# Reading a binder interface on ZnuC, swap by swap

The target was ZnuC from Clostridium, the ATP-binding protein of a zinc importer, and the binder was a 64-residue miniprotein.

Target sequence: MNIPIIKIKNLVKKYDDRVIFDNVSLNIMKGESIALTGNNSMGKSTLIKALCGLTSINSGEIIRDKNLKFNYIPEKFSQLNIKAGEYIKLIGEIEGISKDNLLKKTNYFYKEFNLEKMINISMKNLSKGTLQKISVIQAFLSKPYILLLDEPLSGQDSESQKMFIKMVKELIKDDVTVIMSCHESFLID

Starting binder: MRIKVKRGDYTVTFDFDIDDRGNLVIRVAVRPTDADDDDTDSVLLERLYIIDPNGKLDNLPKIV

Folding the sequences together gives this model.
């Protein structure tokens, strides 16, 4: 019997007068890839935030398996007055990544995303597309058990979208559970 | 329990809790410093760790 990595039981979520979820139940299995599609963007973002515990629920349960790590990528990334490379180094330090491993991972990602010349630029001065690349890289510095992505393809050019999809497919091969929202159908398998 | 570390333009919060199964639950979130501590729309990065009392995860978060 396969045990779900996340079990949602009778989830109710409302904001003031607006019901977002009314008695929703769902099992998410380890290694599954799930695309949340459709026009209800508030519902998709709310579900993703509830799954990673960023927002409370009104009733029901979200039962998460143990010994798990969740990585979350928000739809929008605020511009900070800090160099992109310094931000990434700080995130690696917060996550407890060794200096050697962090250097290896960042060198790989900066080359793959063509960012070598951008890392010394303040994030406040980077384009939205470049900021989205930084947001994606921060989520891949460590391997999660569960990756939660809110509109990760929005605002990216086609080359960046292809690279992102490749990275997600590699995680799926490594039995990482991926849940993402998108406006259009996204073929993961 | 919450530990809040301000780093100029951004703030890192570390939330520690024990769930009803006895697991250690750690949430790390990065927000702009001018954001409300509980504002979910301003979160730039979030990591959630669920660690059973006998288990271990590699690369546990560090308070820096």
């Amino acid at each position: 019997m396969n045990i779900p990595i996340i079990k949602i039981k009778n989830l109710v979520k409302k904001y003031d007068d607006r019901v977002i979820f009314d008695n929703v139940s769902l099992n998410i299995m380890k290694g599954e890839s799930i695309a949340l599609t459709g026009n209800n963007s508030m519902g998709k973002s709310t579900l993703i935030k509830a799954l990673c515990g960023l927002t409370s629920i009104n009733s029901g349960e979200i039962i998460r398996d143990k010994n798990l790590k969740f990585n979350y990528i928000p739809e929008k990334f605020s511009q900070l007055n800090i160099k992109a490379g310094e931000y990434i180094k700080l995130i690696g330090e917060i996550e407890g990544i060794s200096k050697d491993n962090l250097l290896k991972k960042t060198n790989y990602f900066y080359k793959e995303f063509n960012l070598e010349k951008m890392i010394n630029i303040s994030m406040k001065n980077l384009s939205k597309g470049t900021l989205q690349k930084i947001s994606v890289i921060q989520a891949f510095l460590s391997k999660p058990y569960i990756l939660l992505l809110d509109e990760p393809l929005s605002g990216q050019d086609s080359e960046s979208q292809k690279m992102f999809i490749k990275m997600v497919k590699e995680l799926i091969k490594d039995d990482v559970t991926v849940i993402m929202s998108c406006h259009e159908s996204f073929l993961i398998d | 329990m919450r530990i809040k570390v301000k780093r100029g333009d951004y703030t890192v919060t570390f939330d520690f809790d024990i769930d009803d199964r006895g697991n250690l639950v750690i949430r790390v979130a990065v927000r702009p410093t001018d954001a409300d501590d509980d504002d979910t729309d301003s979160v730039l990065l979030e990591r959630l760790y669920i660690i059973d009392p006998n288990g271990k995860l590699d690369n546990l978060p560090k308070i820096v």

The site centred on the target strand from Asn67 to Tyr72, which paired with the binder's fourth strand. Nearby lay target loops carrying Leu54 and Phe77, and a helix carrying Ile94 and Glu95. All structures and effects described here were computed, not measured. Each step was compared with the best design so far, called the reference.

## 1. Serine in place of Ile50

This swap was predicted to reduce binding. In the fourth strand, Ile50 had rested against target Arg64 and Lys66 and made backbone hydrogen bonds with Asn67 and Leu68. The variant could not be placed reliably, but small, polar serine probably offered too little packing. Ile50 stayed.

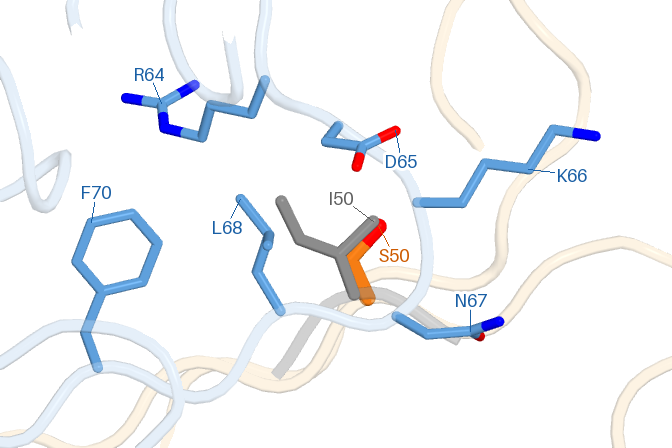
Serine (orange) in place of Ile50 (gray), with target residues in blue, including Arg64, Lys66, Asn67 and Leu68. Each close-up shows one of several predicted models, with close polar atoms joined by dashes; only those that persist from model to model count as bonds in the text.

## 2. Tyrosine in place of Phe14, glutamine in place of Tyr49

Under these swaps, the modelled interface became weaker. Phe14, in the second strand, had touched target Ile94, while Tyr49, in the fourth, had lain against target Lys69. No dependable pose emerged, and neither swap could be blamed alone. Both were dropped.

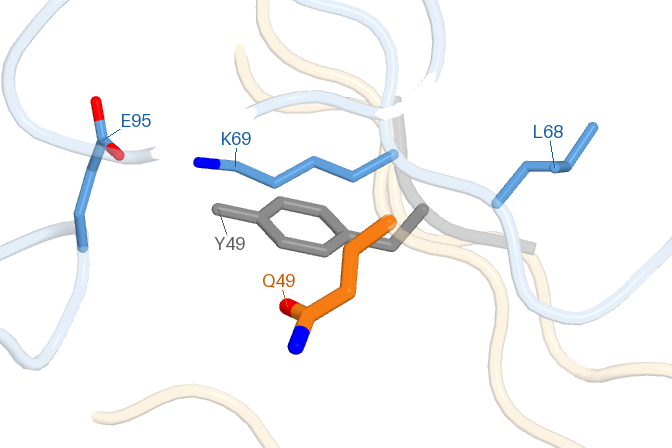
Glutamine in place of Tyr49, overlaid on the reference pose near target Leu68, Lys69 and Glu95.

## 3. Proline in place of Leu48

Compared with the reference, proline was predicted to reduce affinity. Leu48 had packed against target Cys52 and Phe70, pairing its backbone with the latter. Proline lacks an amide hydrogen and may have disrupted the strand pairing, although the pose was uncertain. Leu48 was retained.

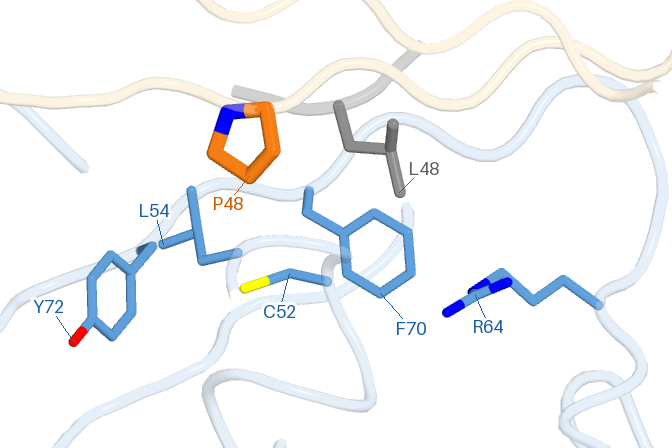
Proline in place of Leu48, near target Cys52 and Phe70.

## 4. Glutamate in place of Tyr49

This swap worsened computed binding and was discarded. An acid might seem a natural partner for target Lys69, but tyrosine's ring may have served better by covering the lysine's hydrocarbon stem. There was no trustworthy pose to confirm this.

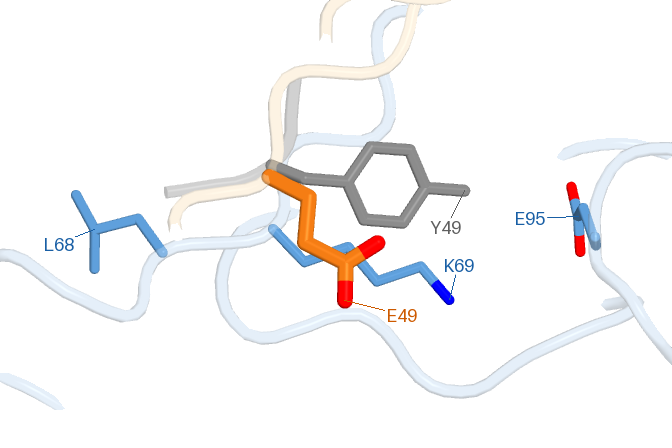
Glutamate in place of Tyr49, near target Lys69 and Glu95.

## 5. Methionine in place of Leu57

After this swap, the binder was expected to hold on about as tightly as the reference. The loop residue still touched target Asn67 and traded Tyr145 for Leu68, apparently an even exchange between similar hydrophobic side chains. The reference kept leucine.

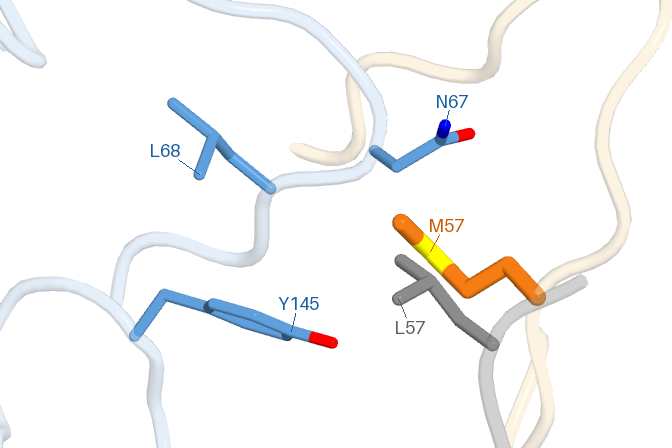
Methionine in place of Leu57, near target Asn67, Leu68 and Tyr145.

## 6. Histidine in place of Tyr49

With histidine, the binder bound more loosely in the prediction, and its placement was unresolved. Like glutamine and glutamate, histidine offers less surface than tyrosine, so it may have covered target Lys69 less well. Tyr49 remained.

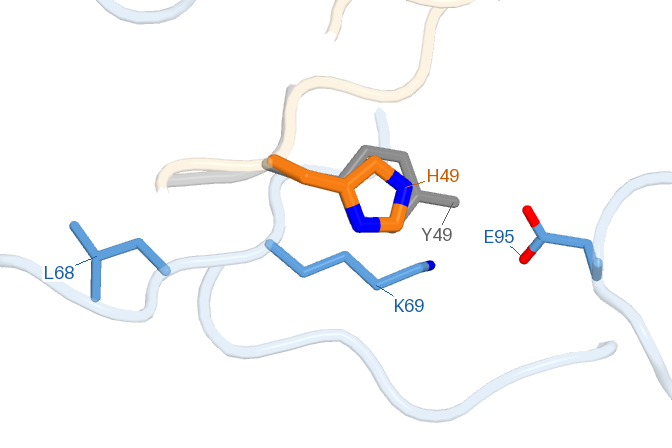
Histidine in place of Tyr49, near target Leu68, Lys69 and Glu95.

## 7. Asparagine in place of Asp9

The prediction for this loop swap was essentially unchanged binding. Asparagine kept the hydrogen bond to the backbone of target Asn81 and added packing there, while other contacts came and went. The charge seemed dispensable, but the reference kept Asp9.

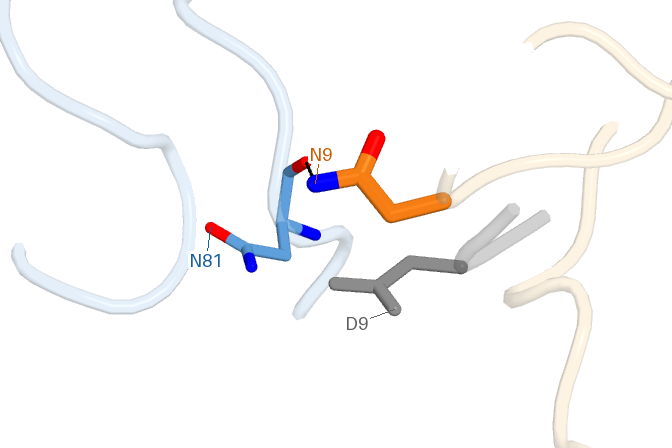
Asparagine in place of Asp9, beside target Asn81.

## 8. Phenylalanine in place of Arg47

Under this swap, the predicted interface weakened. From the fourth strand, Arg47 had formed a salt bridge with target Glu95 and hydrogen bonds with Asn71 and the Gln138 backbone. Phenylalanine can supply none of these, a likely explanation despite the uncertain pose. Arg47 stayed.

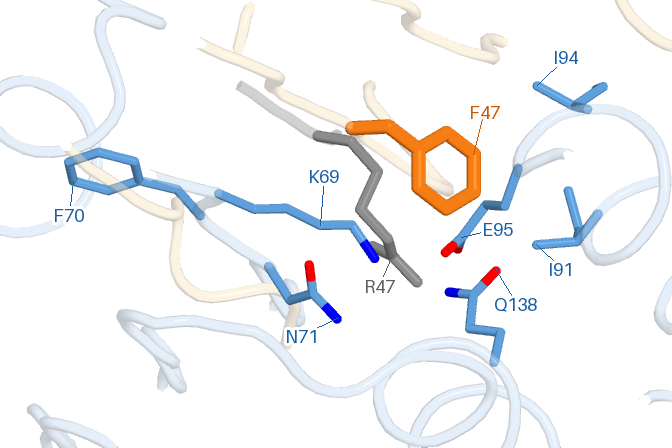
Phenylalanine in place of Arg47, overlaid on the reference pose near target Asn71, Glu95 and Gln138.

## 9. Valine in place of Leu60

Valine was predicted to roughly preserve affinity, though without a reliable pose. Leu60, in a loop, had only grazed target Ile94, Glu95 and Gly96, so there was probably little to lose. The swap was not carried forward.

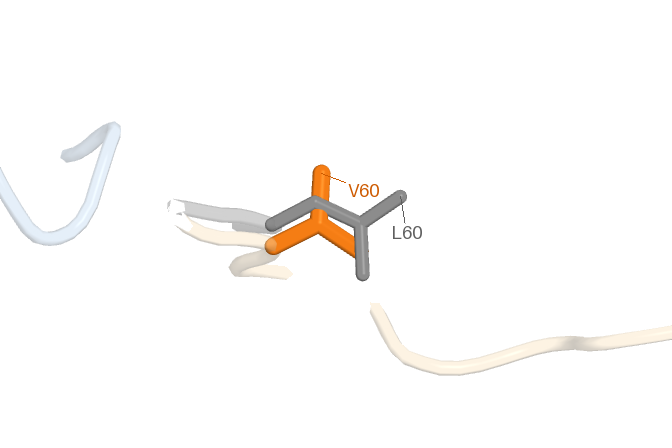
Valine in place of Leu60, with no target residue close enough to draw.

## 10. Alanine in place of Glu46

This swap greatly improved computed binding. Alanine lost contact with target Cys52 but kept the packing against Leu54 and Tyr72 and the strand pairing with Tyr72. Binder Val43 and Leu48 gained contacts with target Tyr72 and Arg64, respectively, and the Thr40 backbone hydrogen-bonded to target Lys49.

Glutamate had sat among largely nonpolar neighbours without a salt bridge, so its removal probably spared the cost of stripping water from a charge. The variant became the reference.

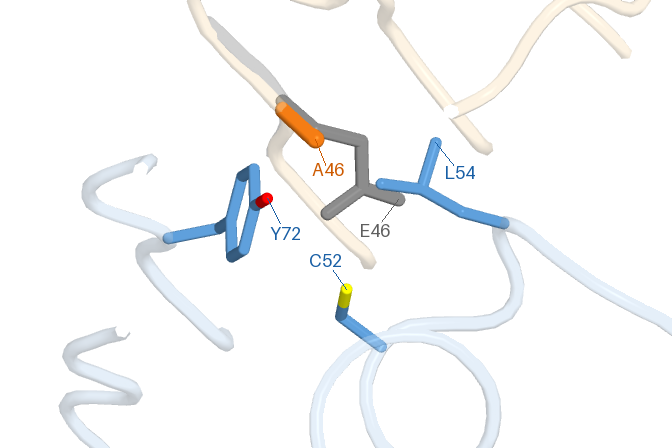
Alanine in place of Glu46, near target Cys52, Leu54 and Tyr72.

## 11. Alanine in place of Leu45

After this fourth-strand swap, the binder was expected to hold on more tightly. Leucine had pressed against target Ile91 and Gln138, which alanine hardly reached. Binder Asp9 gained packing against target Asn81, while Thr40 lost its backbone bond. These contacts did not explain the gain, though leucine may have crowded the strand. Ala45 joined the reference.

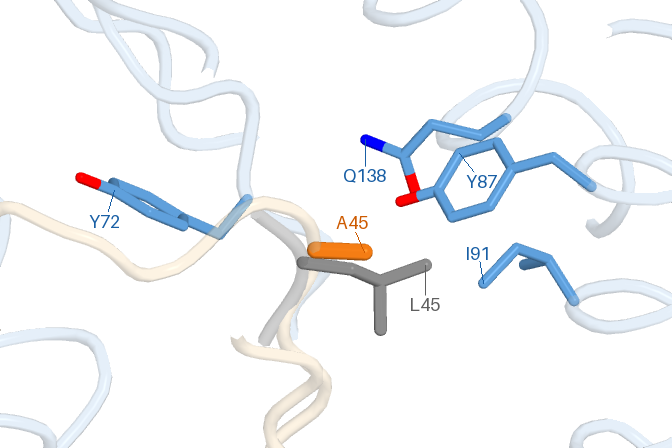
Alanine in place of Leu45, near target Tyr87, Ile91 and Gln138.

## 12. Arginine in place of Thr40, tryptophan in place of Leu48

With both swaps, the modelled binder bound more loosely. Each position kept its contacts, while Arg40, in a loop, added a hydrogen bond to target Tyr15 and Trp48 reached target Gly53. Repulsion from target Lys49 or tryptophan's bulk could have outweighed these additions. Neither swap was kept.

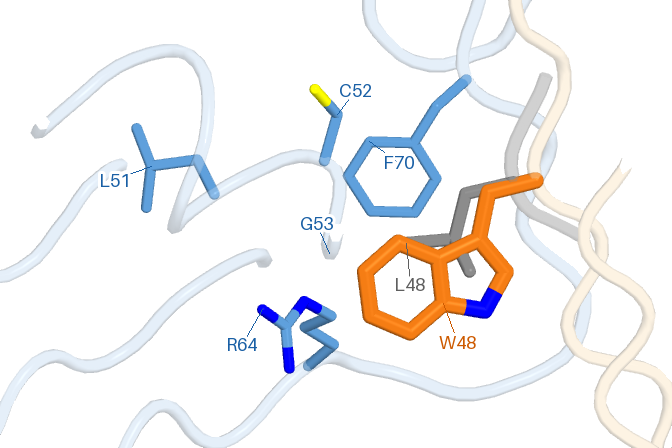
Tryptophan in place of Leu48, near target Cys52, Gly53, Arg64 and Phe70.

## 13. Leucine in place of Arg27

The prediction here was enhanced binding. In the third strand, arginine had touched target Gly53, whereas leucine met Leu54. A hydrophobic side chain plausibly suited this patch better, even though some contacts elsewhere disappeared, including that of binder Phe14 with target Ile94. Leu27 was carried forward.

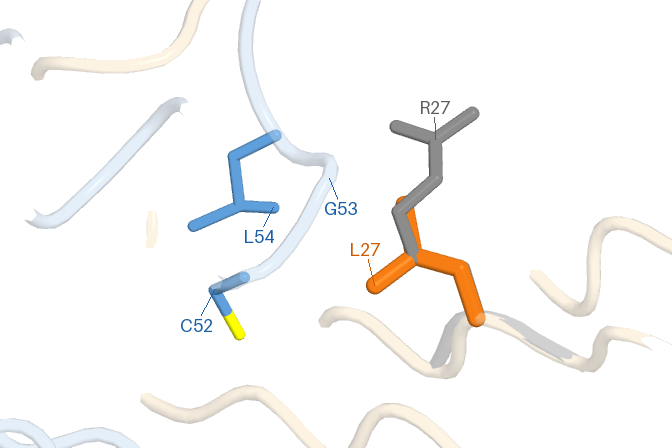
Leucine in place of Arg27, near target Cys52, Gly53 and Leu54.

## 14. Glutamate in place of Arg47

Under this charge reversal, the computed interface became far weaker. The salt bridge to target Glu95 and the hydrogen bonds to Gln138 vanished, leaving two acids close together. Taken with step 8, this suggested that arginine's charge and hydrogen bonding mattered, despite its proximity to target Lys69. Arg47 was retained.

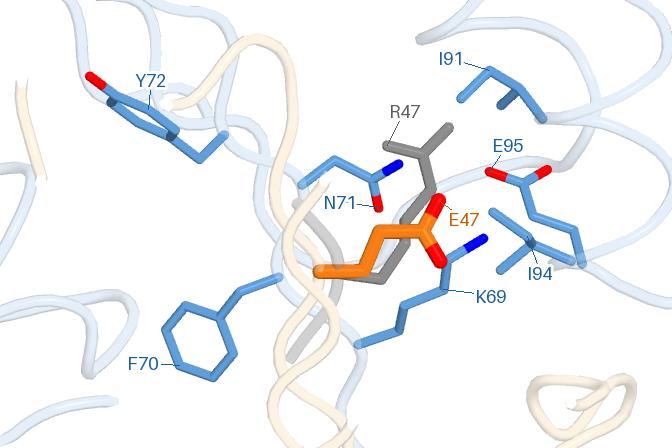
Glutamate in place of Arg47, near target Lys69, Asn71 and Glu95.

## 15. Tyrosine in place of Phe14, glutamate in place of Thr40

Together, these swaps were predicted to enhance affinity. Glu40 gave up threonine's contact with target Leu54 but hydrogen-bonded to Tyr15 and Thr55, staying beside the positive Lys49. Tyr14 only brushed target Ile94, where Phe14 no longer had a steady contact. The chemistry pointed toward glutamate, but neither swap was tested alone. Both entered the reference.

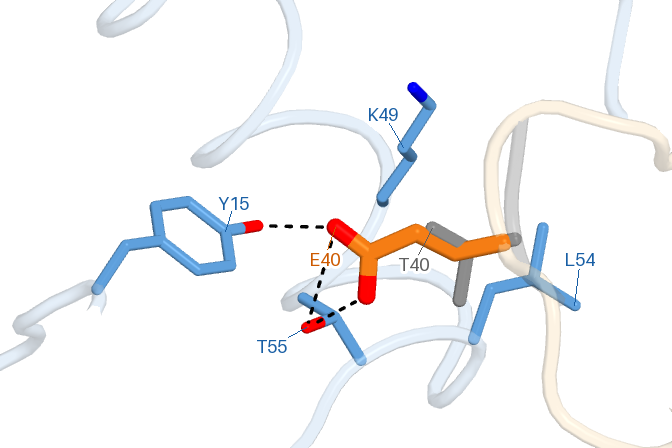
Glutamate in place of Thr40, near target Tyr15, Lys49 and Thr55.

## 16. Lysine in place of Glu40, phenylalanine in place of Asp52

These loop swaps worsened predicted binding. Lys40 lost the hydrogen bonds to target Tyr15 and Thr55 and brought a positive charge beside Lys49. Phe52 still lay against target Lys66 but lacked aspartate's salt bridge to it. Either change could have been responsible, and both were dropped.

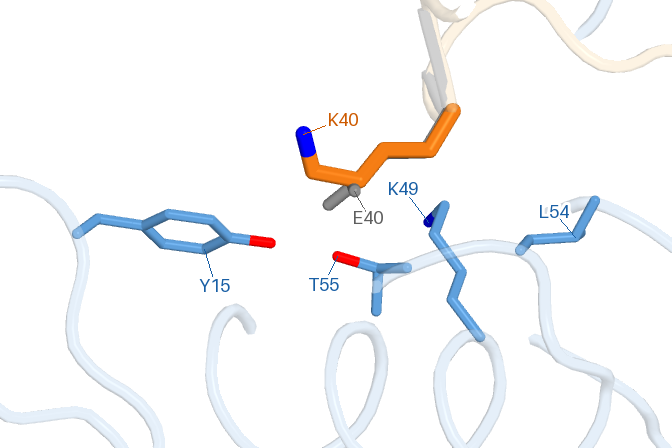
Lysine in place of Glu40, near target Tyr15, Lys49 and Thr55.

## 17. Lysine in place of Leu44

After this fourth-strand swap, the binder was expected to hold on more loosely. Lysine kept leucine's contacts with target Phe77, Ser78 and Leu80 and added a hydrogen bond to Ser78. That bond probably did not repay the cost of placing a charge against hydrophobic residues. Leu44 stayed.

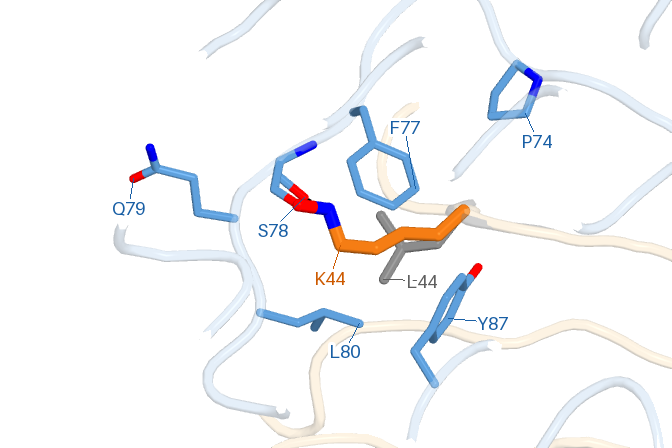
Lysine in place of Leu44, near target Phe77, Ser78 and Leu80.

## What the predictions favored

The best design came from step 15. It carried Tyr14, Leu27, Glu40, Ala45 and Ala46, and was predicted to bind far better than the start, with a confidently modelled interface.

Final binder: MRIKVKRGDYTVTYDFDIDDRGNLVILVAVRPTDADDDDEDSVLAARLYIIDPNGKLDNLPKIV

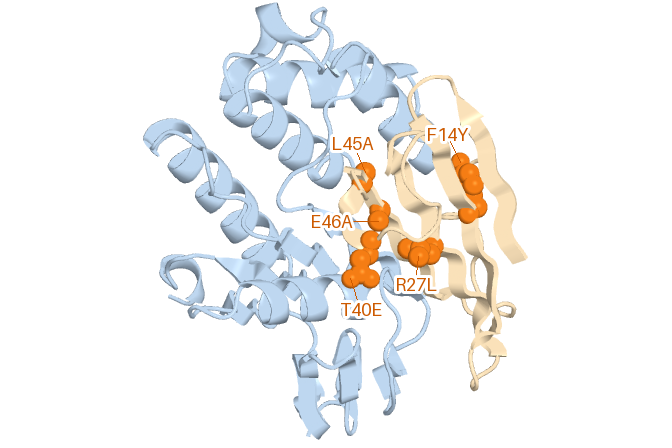
The final complex, with the target pale blue, the binder pale orange and side chains that differ from the start as orange spheres.

The predictions favored a binder strand paired with the target's backbone through positions 46, 48 and 50. Along it, they preferred hydrophobic Leu44, Leu48 and Ile50, tyrosine at 49 against target Lys69, and arginine at 47 reaching target Glu95 and Gln138. Small alanine suited positions 45 and, above all, 46. Around the strand, they favored leucine at 27 beside target Leu54 and, on the weaker evidence of paired swaps, acids at 40 and 52 near target Lys49 and Lys66. Conservative swaps at 9, 57 and 60 mattered little.

They argued against proline in the paired strand, charges at 44 or 46, smaller polar residues at 49 or 50, and especially an acid at 47. More tentatively, they also disfavored a positive charge at 40 and extra bulk at 48.